Biochemist: The target is a LAGLIDADG homing endonuclease domain-containing protein from Candidatus Wolfebacteria, possibly just one domain of it.

Target sequence: MELWLIGVMLYWAEGGKSIRGIVRFSNSDPEMIKIIMAFFRKICRVPEEKFRGYIHIHPHLDYKKAEKYRSSIANIPLSKFYKTYRKMNRFSKNKKDNLPFGTFDVYILSTELFLKISGWARGIFGSYHK

Starting minibinder sequence: SKKRVKEAIKLLNNIFTQLANDPDMPHEALIGIMADKLEVYAEKGFSKEELEAIADFMVSFGREKAGFSEKDIKKLIKKQKKVIKKYHN

Modelled complex:
């Protein structure tokens, strides 16, 4: 019950809501990724073969380190990662680009799950309008 | 049947238009997503002919709307053939 409410509200706050049929959660924080993955696995019962990973990382940073880190945090095999956008022309030697492991996306291509999470979130919000 | 293929193409057109307009979505990632969406329909029991129609739409979209090179198109077709063969071999 607690994980269900945490996962629904976290997805509503940080998850992709605009593309019907694509469940996408983006975050740089490993603790947010761990929580959302537990929600997807334990509450949503997403089969492991349905998970895909994707990393947004600046081209000057170590992509291979980021892959290994993100794979270990999410427990998603590297073979399930979409290719990273590595040709972004953003260059910076300054301190403002301090995400050594970038931002991680988890994708689940499921209309049914998208609608289920959306329905759960709307049901929760509906209970507080009165 | 023709009806469910038309419905799938309508949904996919909306999805791919949004993804193609995302500046952080490289062609190779979109190709991967396209192949994975084709597999979703294969898992739902779409026929070989229905999957081929959806795959043809994805190729046309890639060429006409997403700016896929011929190298990108070859990669997409290879992945699509692998999906269809897995379910209709």
């Amino acid at each position: 019950m607690e994980l269900w409410l945490i996962g629904v509200m976290l997805y509503w706050a940080e998850g992709g809501k605009s593309i019907r049929g694509i469940v996408r959660f983006s975050n740089s924080d490993p603790e947010m990724i761990k929580i959302i993955m537990a929600f997807f696995r334990k509450i949503c019962r997403v089969p492991e073969e349905k998970f895909r990973g994707y990393i947004h990382i600046h081209p000057h940073l170590d992509y291979k380190k980021a892959e290994k880190y993100r794979s270990s945090i999410a427990n998603i095999p590297l073979s399930k990662f979409y290719k990273t956008y590595r040709k972004m022309n953003r260059f910076s030697k300054n301190k403002k680009d301090n995400l050594p492991f970038g931002t991680f996306d988890v994708y689940i291509l499921s209309t049914e799950l998208f609608l289920k999470i959306s329905g759960w979130a709307r049901g929760i919000f509906g209970s507080y309008h009165k | 049947s023709k009806k469910r293929v038309k419905e799938a193409i309508k949904l996919l057109n909306n999805i791919f238009t949004q993804l193609a307009n995302d500046p952080d979505m490289p062609h190779e990632a979109l190709i991967g997503i396209m192949a994975d969406k084709l597999e979703v329909y294969a898992e739902k029991g779409f026929s070989k002919e229905e999957l081929e129609a959806i795959a043809d739409f994805m190729v046309s979209f890639g060429r006409e709307k997403a700016g896929f090179s011929e190298k990108d198109i070859k990669k997409l077709i290879k992945k699509q053939k692998k999906v269809i063969k897995k379910y209709h071999n």

Where is the site?

Structural biologist: On a patch of target strands and loops, where Ile19, Ile22, Tyr54, Tyr82 and Leu109 lie among charged side chains. The binder presents two helices and their connecting loop. All structures and outcomes here are computed, not measured.

Biochemist: What do I15W in helix 1 and I33P in helix 2 do to affinity?

Structural biologist: Predicted affinity decreases. Trp15 keeps Ile15's contacts with target Ile19 and Ile22 and adds target Tyr107 and Leu109, while Pro33 still meets target Tyr82. But the pose shifts, bringing binder Lys75 near the like-charged target Lys83. Proline may also strain the helix.

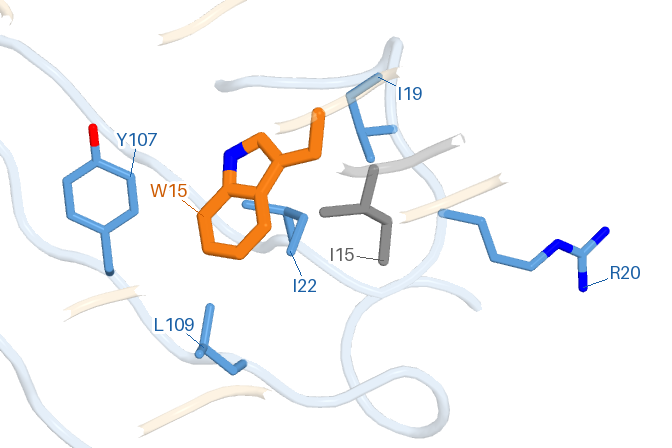
I15W near target Ile19, Ile22, Tyr107 and Leu109, with the old side chain gray, the new orange and target residues blue. Here and below, any dashes link polar atoms that lie close in one sampled model; some don't hold up in repeat predictions, and the text doesn't count them.

Biochemist: Is the variant with L19Y in helix 1 and D24Y in the loop tighter or looser?

Structural biologist: Looser, by prediction. Tyr19 still rests on target Ile19 and Ile22, but Tyr24 loses Asp24's backbone hydrogen bond to target Tyr54 and only grazes target His56. The pose shifts, perhaps to accommodate the rings.

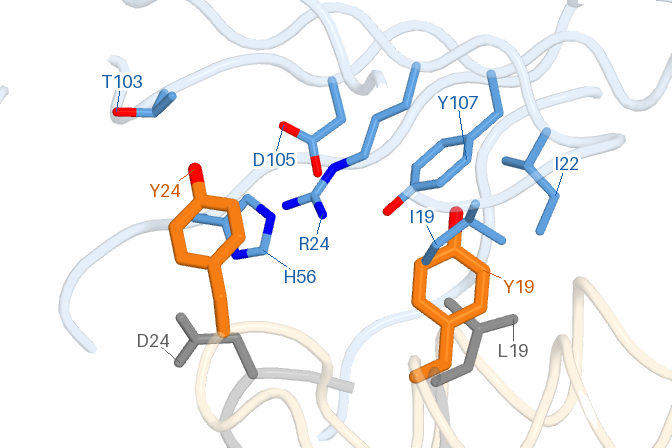
L19Y and D24Y near target Ile19, Ile22, Arg24 and His56.

Biochemist: Which way does affinity move with A29M, in helix 2?

Structural biologist: Predicted affinity stays about level. Alanine makes only glancing contact, whereas methionine nestles against target Tyr54, Tyr82 and Tyr107. Losing binder Asp24's backbone hydrogen bond may cancel that gain, so Ala29 stays.

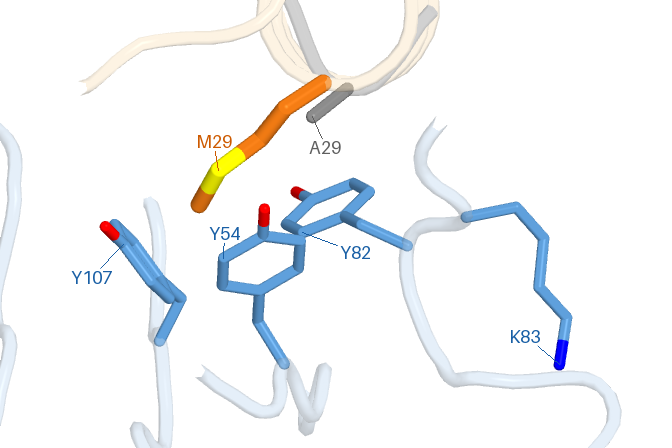
A29M beside target Tyr54, Tyr82 and Tyr107.

Biochemist: Would K2E, near the N-terminus, make the complex more or less stable?

Structural biologist: It is modelled as about equally stable. Neither side chain has a lasting target contact, and Lys2 stays.

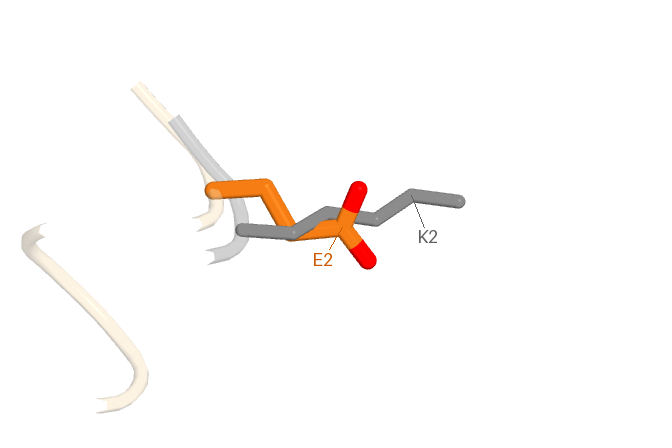
K2E, with no target residue close enough to draw.

Biochemist: Does the variant with Q18R in helix 1 and P26E in the loop bind less well?

Structural biologist: Yes, in the prediction, and its placement is uncertain. Gln18 lies against target Ile19, and Pro26 against target Tyr54 and Tyr85. Charged replacements may suit those greasy surfaces poorly.

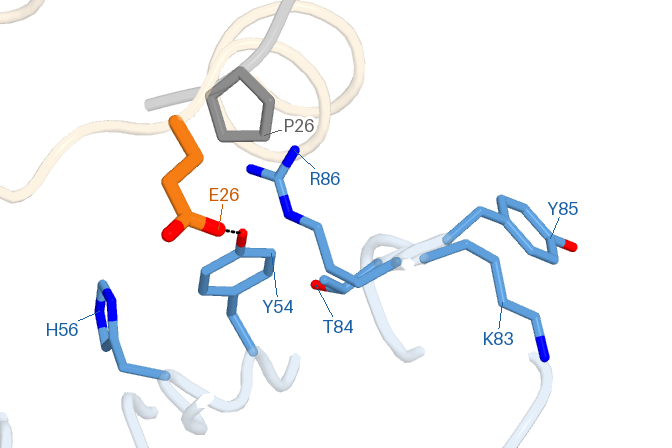
P26E near target Tyr54, His56 and Tyr85.

Biochemist: What is the effect of I33S?

Structural biologist: Predicted affinity falls sharply, and no reliable pose emerges. Ile33 leans on target Tyr82, and small, polar serine probably cannot replace that hydrophobic contact.

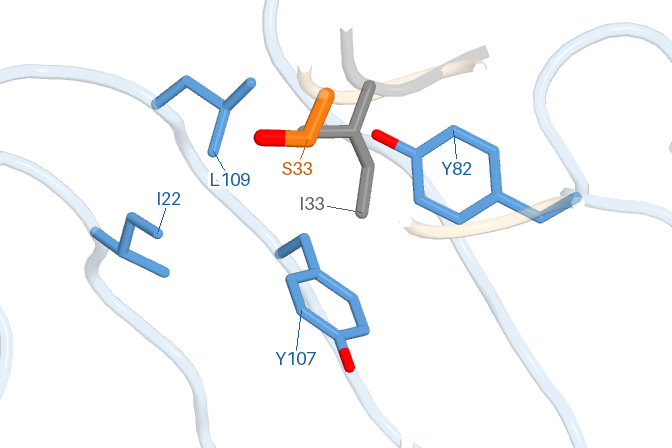
I33S near target Tyr82, Tyr107 and Leu109.

Biochemist: Is D36N, in helix 2, tighter or looser?

Structural biologist: Much looser, as modelled, with no settled pose. Asp36 forms a salt bridge with target Arg52 and a hydrogen bond with target Tyr82. Asparagine is similar in size but neutral, suggesting the charge matters.

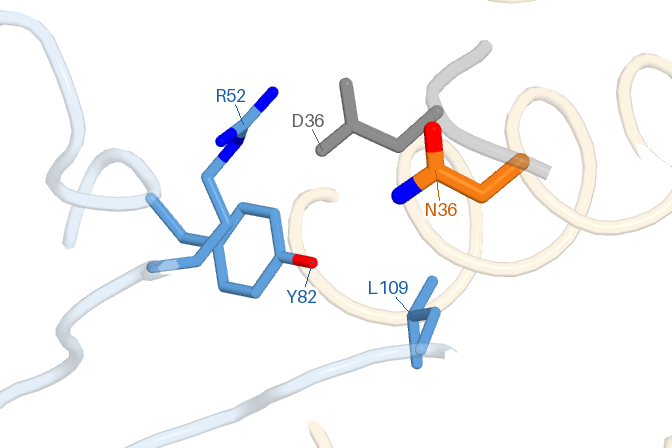
D36N beside target Arg52 and Tyr82.

Biochemist: Where do E28D and E43L, both in helix 2, take affinity?

Structural biologist: Upward, by prediction, making this the current lead. The shorter Asp28 keeps contact with target Lys83 and adds target Thr84, while Leu43 gives up the salt bridge to target Lys50. The pose shifts: binder Met25 reaches target Tyr107 and binder Ile33 reaches target Leu109, though binder Asp24 loses its backbone hydrogen bond. Neither substitution can be credited alone.

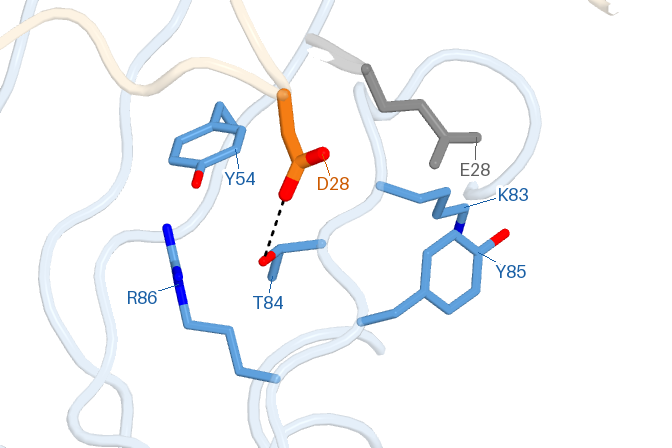
E28D beside target Lys83 and Thr84.

Biochemist: Would L19N with D24N make the complex more or less stable?

Structural biologist: Less stable, the prediction says. Asn24 gains a backbone hydrogen bond to target Arg24, which Asp24 only brushes. But polar Asn19 loses leucine's contact with target Ile19, and binder Asp28 leaves target Lys83; those losses may outweigh it.

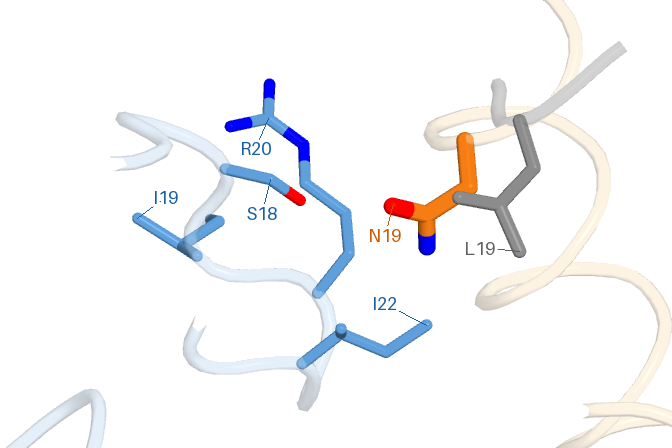
L19N near target Ile19 and Ile22.

Biochemist: Does G32M, in helix 2, bind less well than the current lead?

Structural biologist: Yes, far less well by prediction, with no dependable pose. Gly32 just skims target Tyr82, so there may be no room for a long side chain.

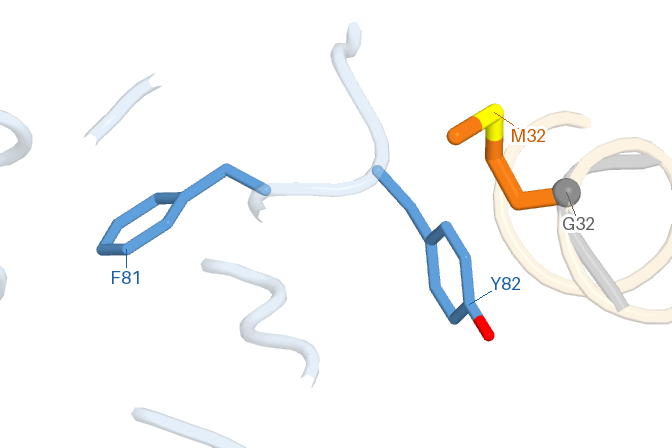
G32M, laid onto the earlier design's pose, near target Phe81 and Tyr82.

Biochemist: How do Q18P and D24S affect affinity?

Structural biologist: Computed affinity decreases. Pro18 still touches target Ile19, and Ser24 gains hydrogen bonds to target Arg24. The contacts don't explain the drop, though proline could disturb helix 1.

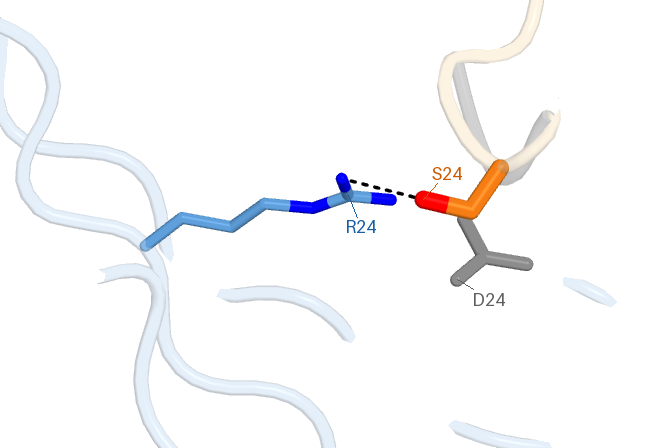
D24S beside target Arg24.

Biochemist: Is I33L tighter or looser than the current lead?

Structural biologist: It is predicted to be much looser. Leucine touches the same target Tyr82, Tyr107 and Leu109 as isoleucine, so lost contacts aren't the explanation. The exact shape of the side chain may matter.

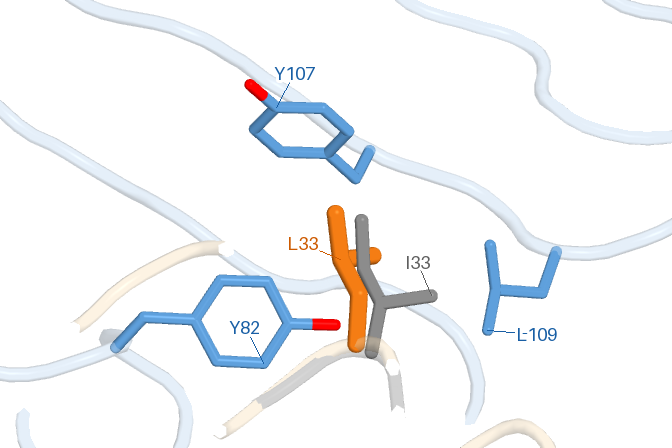
I33L against target Tyr82, Tyr107 and Leu109.

Biochemist: Which way does L19E move affinity?

Structural biologist: Steeply downward in the prediction, with the pose unresolved. Leu19 covers target Ile19 and Ile22, where burying a carboxylate would probably be costly.

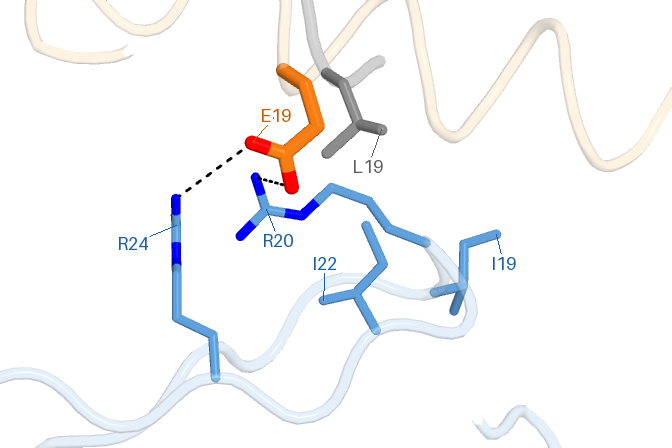
L19E near target Ile19 and Ile22.

Biochemist: Would I33T leave the complex more or less stable?

Structural biologist: Far less stable, as computed, and without a reliable pose. Threonine branches like isoleucine but is smaller and polar, presumably a poor match for target Tyr82, Tyr107 and Leu109.

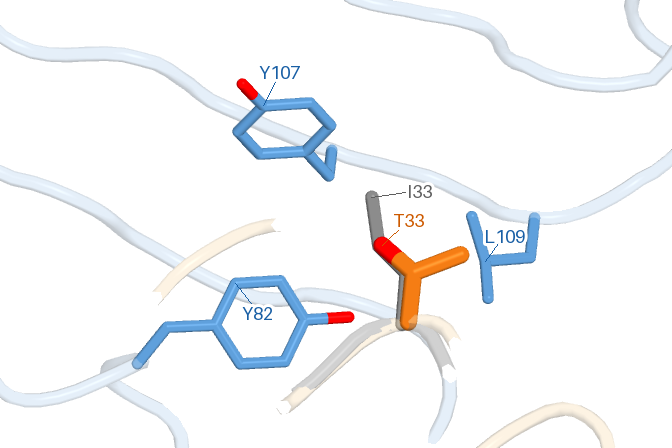
I33T, laid onto the earlier design's pose, near target Tyr82, Tyr107 and Leu109.

Biochemist: Does the variant with M25K in the loop and I33W bind less well?

Structural biologist: Yes, predicted binding is far weaker and the placement doubtful. Lysine puts a charge where Met25 meets target Tyr107, and tryptophan may overfill Ile33's niche. Either could be responsible.

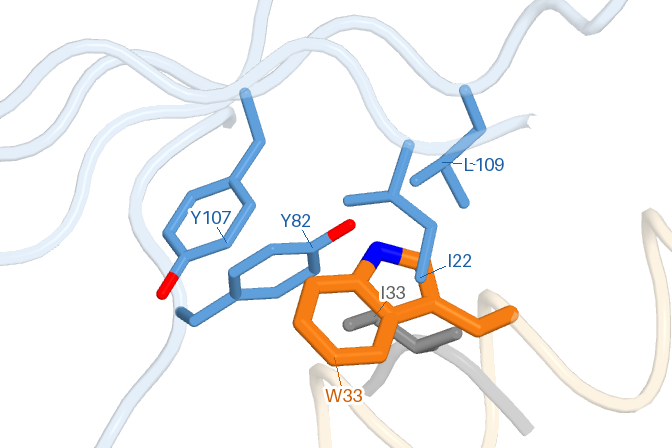
I33W near target Tyr82, Tyr107 and Leu109.

Biochemist: What is the effect of pairing I33W with A29L?

Structural biologist: Predicted affinity drops heavily, again with no settled pose. Ala29 now rests on target Tyr54, so both substitutions add bulk at existing contacts. The shared tryptophan is suspect, but never appears alone.

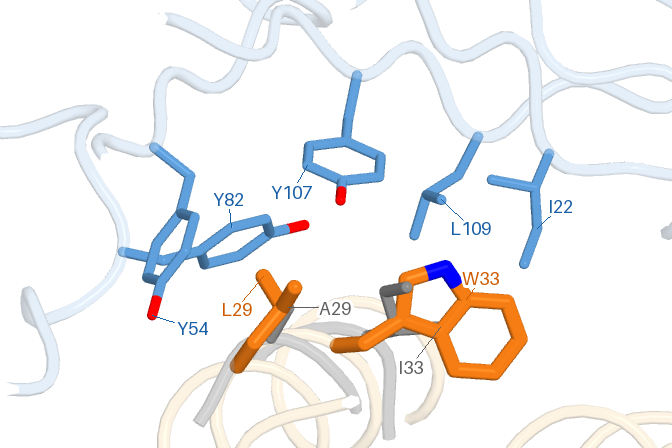
I33W and A29L near target Tyr54, Tyr82, Tyr107 and Leu109.

Biochemist: Is the variant with K37Y and L43E, both in helix 2, tighter or looser?

Structural biologist: Much tighter, by prediction, and it becomes the current lead. Neither Lys37 nor Leu43 has a steady contact in the previous lead. Tyr37 lies against target Gly21 and Leu109 and hydrogen-bonds to that glycine's backbone, while Glu43 restores the salt bridge to target Lys50. As the pose shifts, binder Gln18 gains a hydrogen bond to target Ser18's backbone, but binder Asp22 loses its salt bridge to target Arg24. The substitutions share the credit.

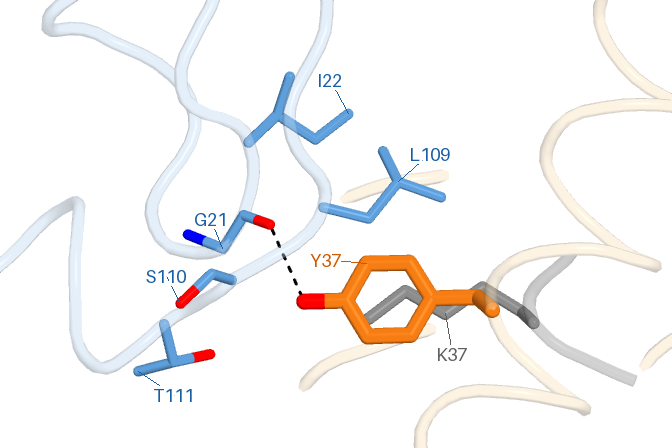
K37Y beside target Gly21, Ile22 and Leu109.

Biochemist: Which direction does affinity take with D22E, in the loop?

Structural biologist: Upward, as modelled, so this is now the current lead. Asp22 only grazes target Arg24, whereas glutamate, probably thanks to its extra methylene, forms a salt bridge. Binder Asp24 also trades a backbone hydrogen bond for side-chain ones to target Tyr54 and His56.

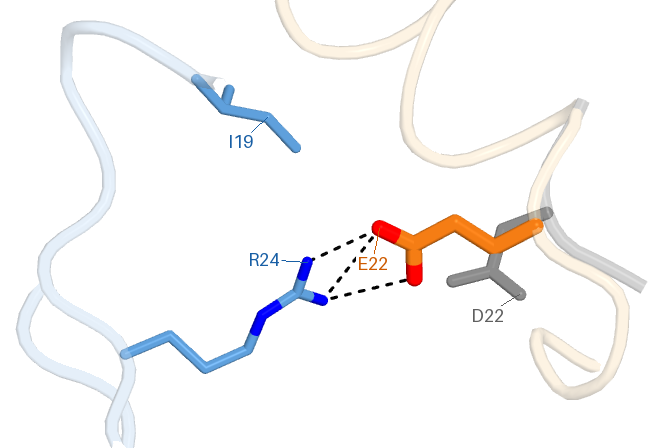
D22E near target Ile19 and Arg24.

Biochemist: Would A29S with Y37Q make the complex more or less stable?

Structural biologist: Much less stable, by prediction. Ser29 adds hydrogen bonds to target Tyr54 and the backbone of target Lys83. But Gln37 keeps only target Leu109, losing tyrosine's contacts with target Gly21 and Ile22, and binder Asp24 loses its bond to target Tyr54. The missing ring is a plausible cause, though serine may contribute.

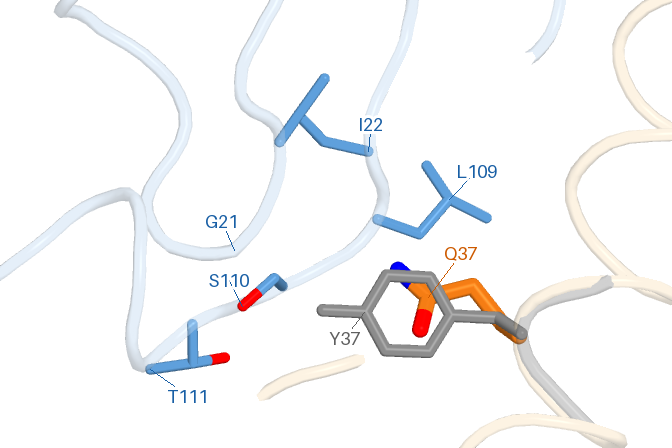
Y37Q near target Gly21, Ile22 and Leu109.

Biochemist: Which design is best overall?

Structural biologist: The one carrying D22E, E28D and K37Y, with Glu43 restored. Its interface is confidently modelled, and it is predicted to bind far better than the start.

Final sequence: SKKRVKEAIKLLNNIFTQLANEPDMPHDALIGIMADYLEVYAEKGFSKEELEAIADFMVSFGREKAGFSEKDIKKLIKKQKKVIKKYHN

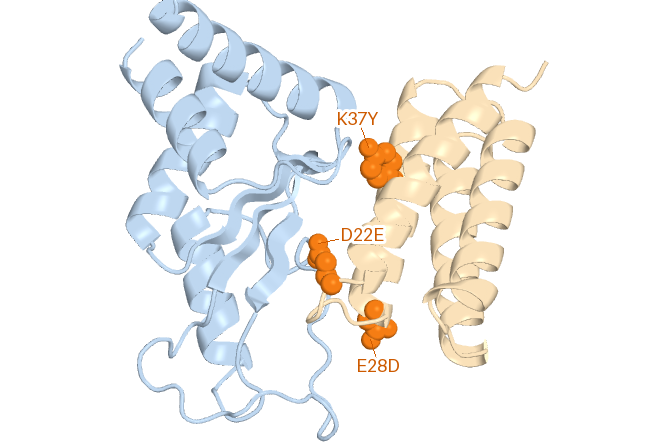
The final complex, target pale blue and binder pale orange, with side chains that differ from the start as orange spheres.

Biochemist: What does this target want from a binder?

Structural biologist: The predictions favor a closely fitted hydrophobic center: binder Ile33 against target Tyr82, Tyr107 and Leu109, binder Ile15 and Leu19 on target Ile19, and binder Pro26 and Ala29 on target Tyr54. Binder Tyr37 supplies both a ring and a hydrogen bond at target Gly21.

Around that, they favor acidic side chains: binder Asp36 for target Arg52, binder Glu22 for target Arg24, and binder Asp24 for target Tyr54 and His56. Binder Glu43 and Lys44 pair with target Lys50 and Glu112, though their separate contributions are untested.

On the binder, they argue against replacing Ile33, even with leucine, adding bulk at Gly32, neutralizing Asp36 or putting an acid at position 19. Helical prolines also look risky, although they appear only alongside other substitutions.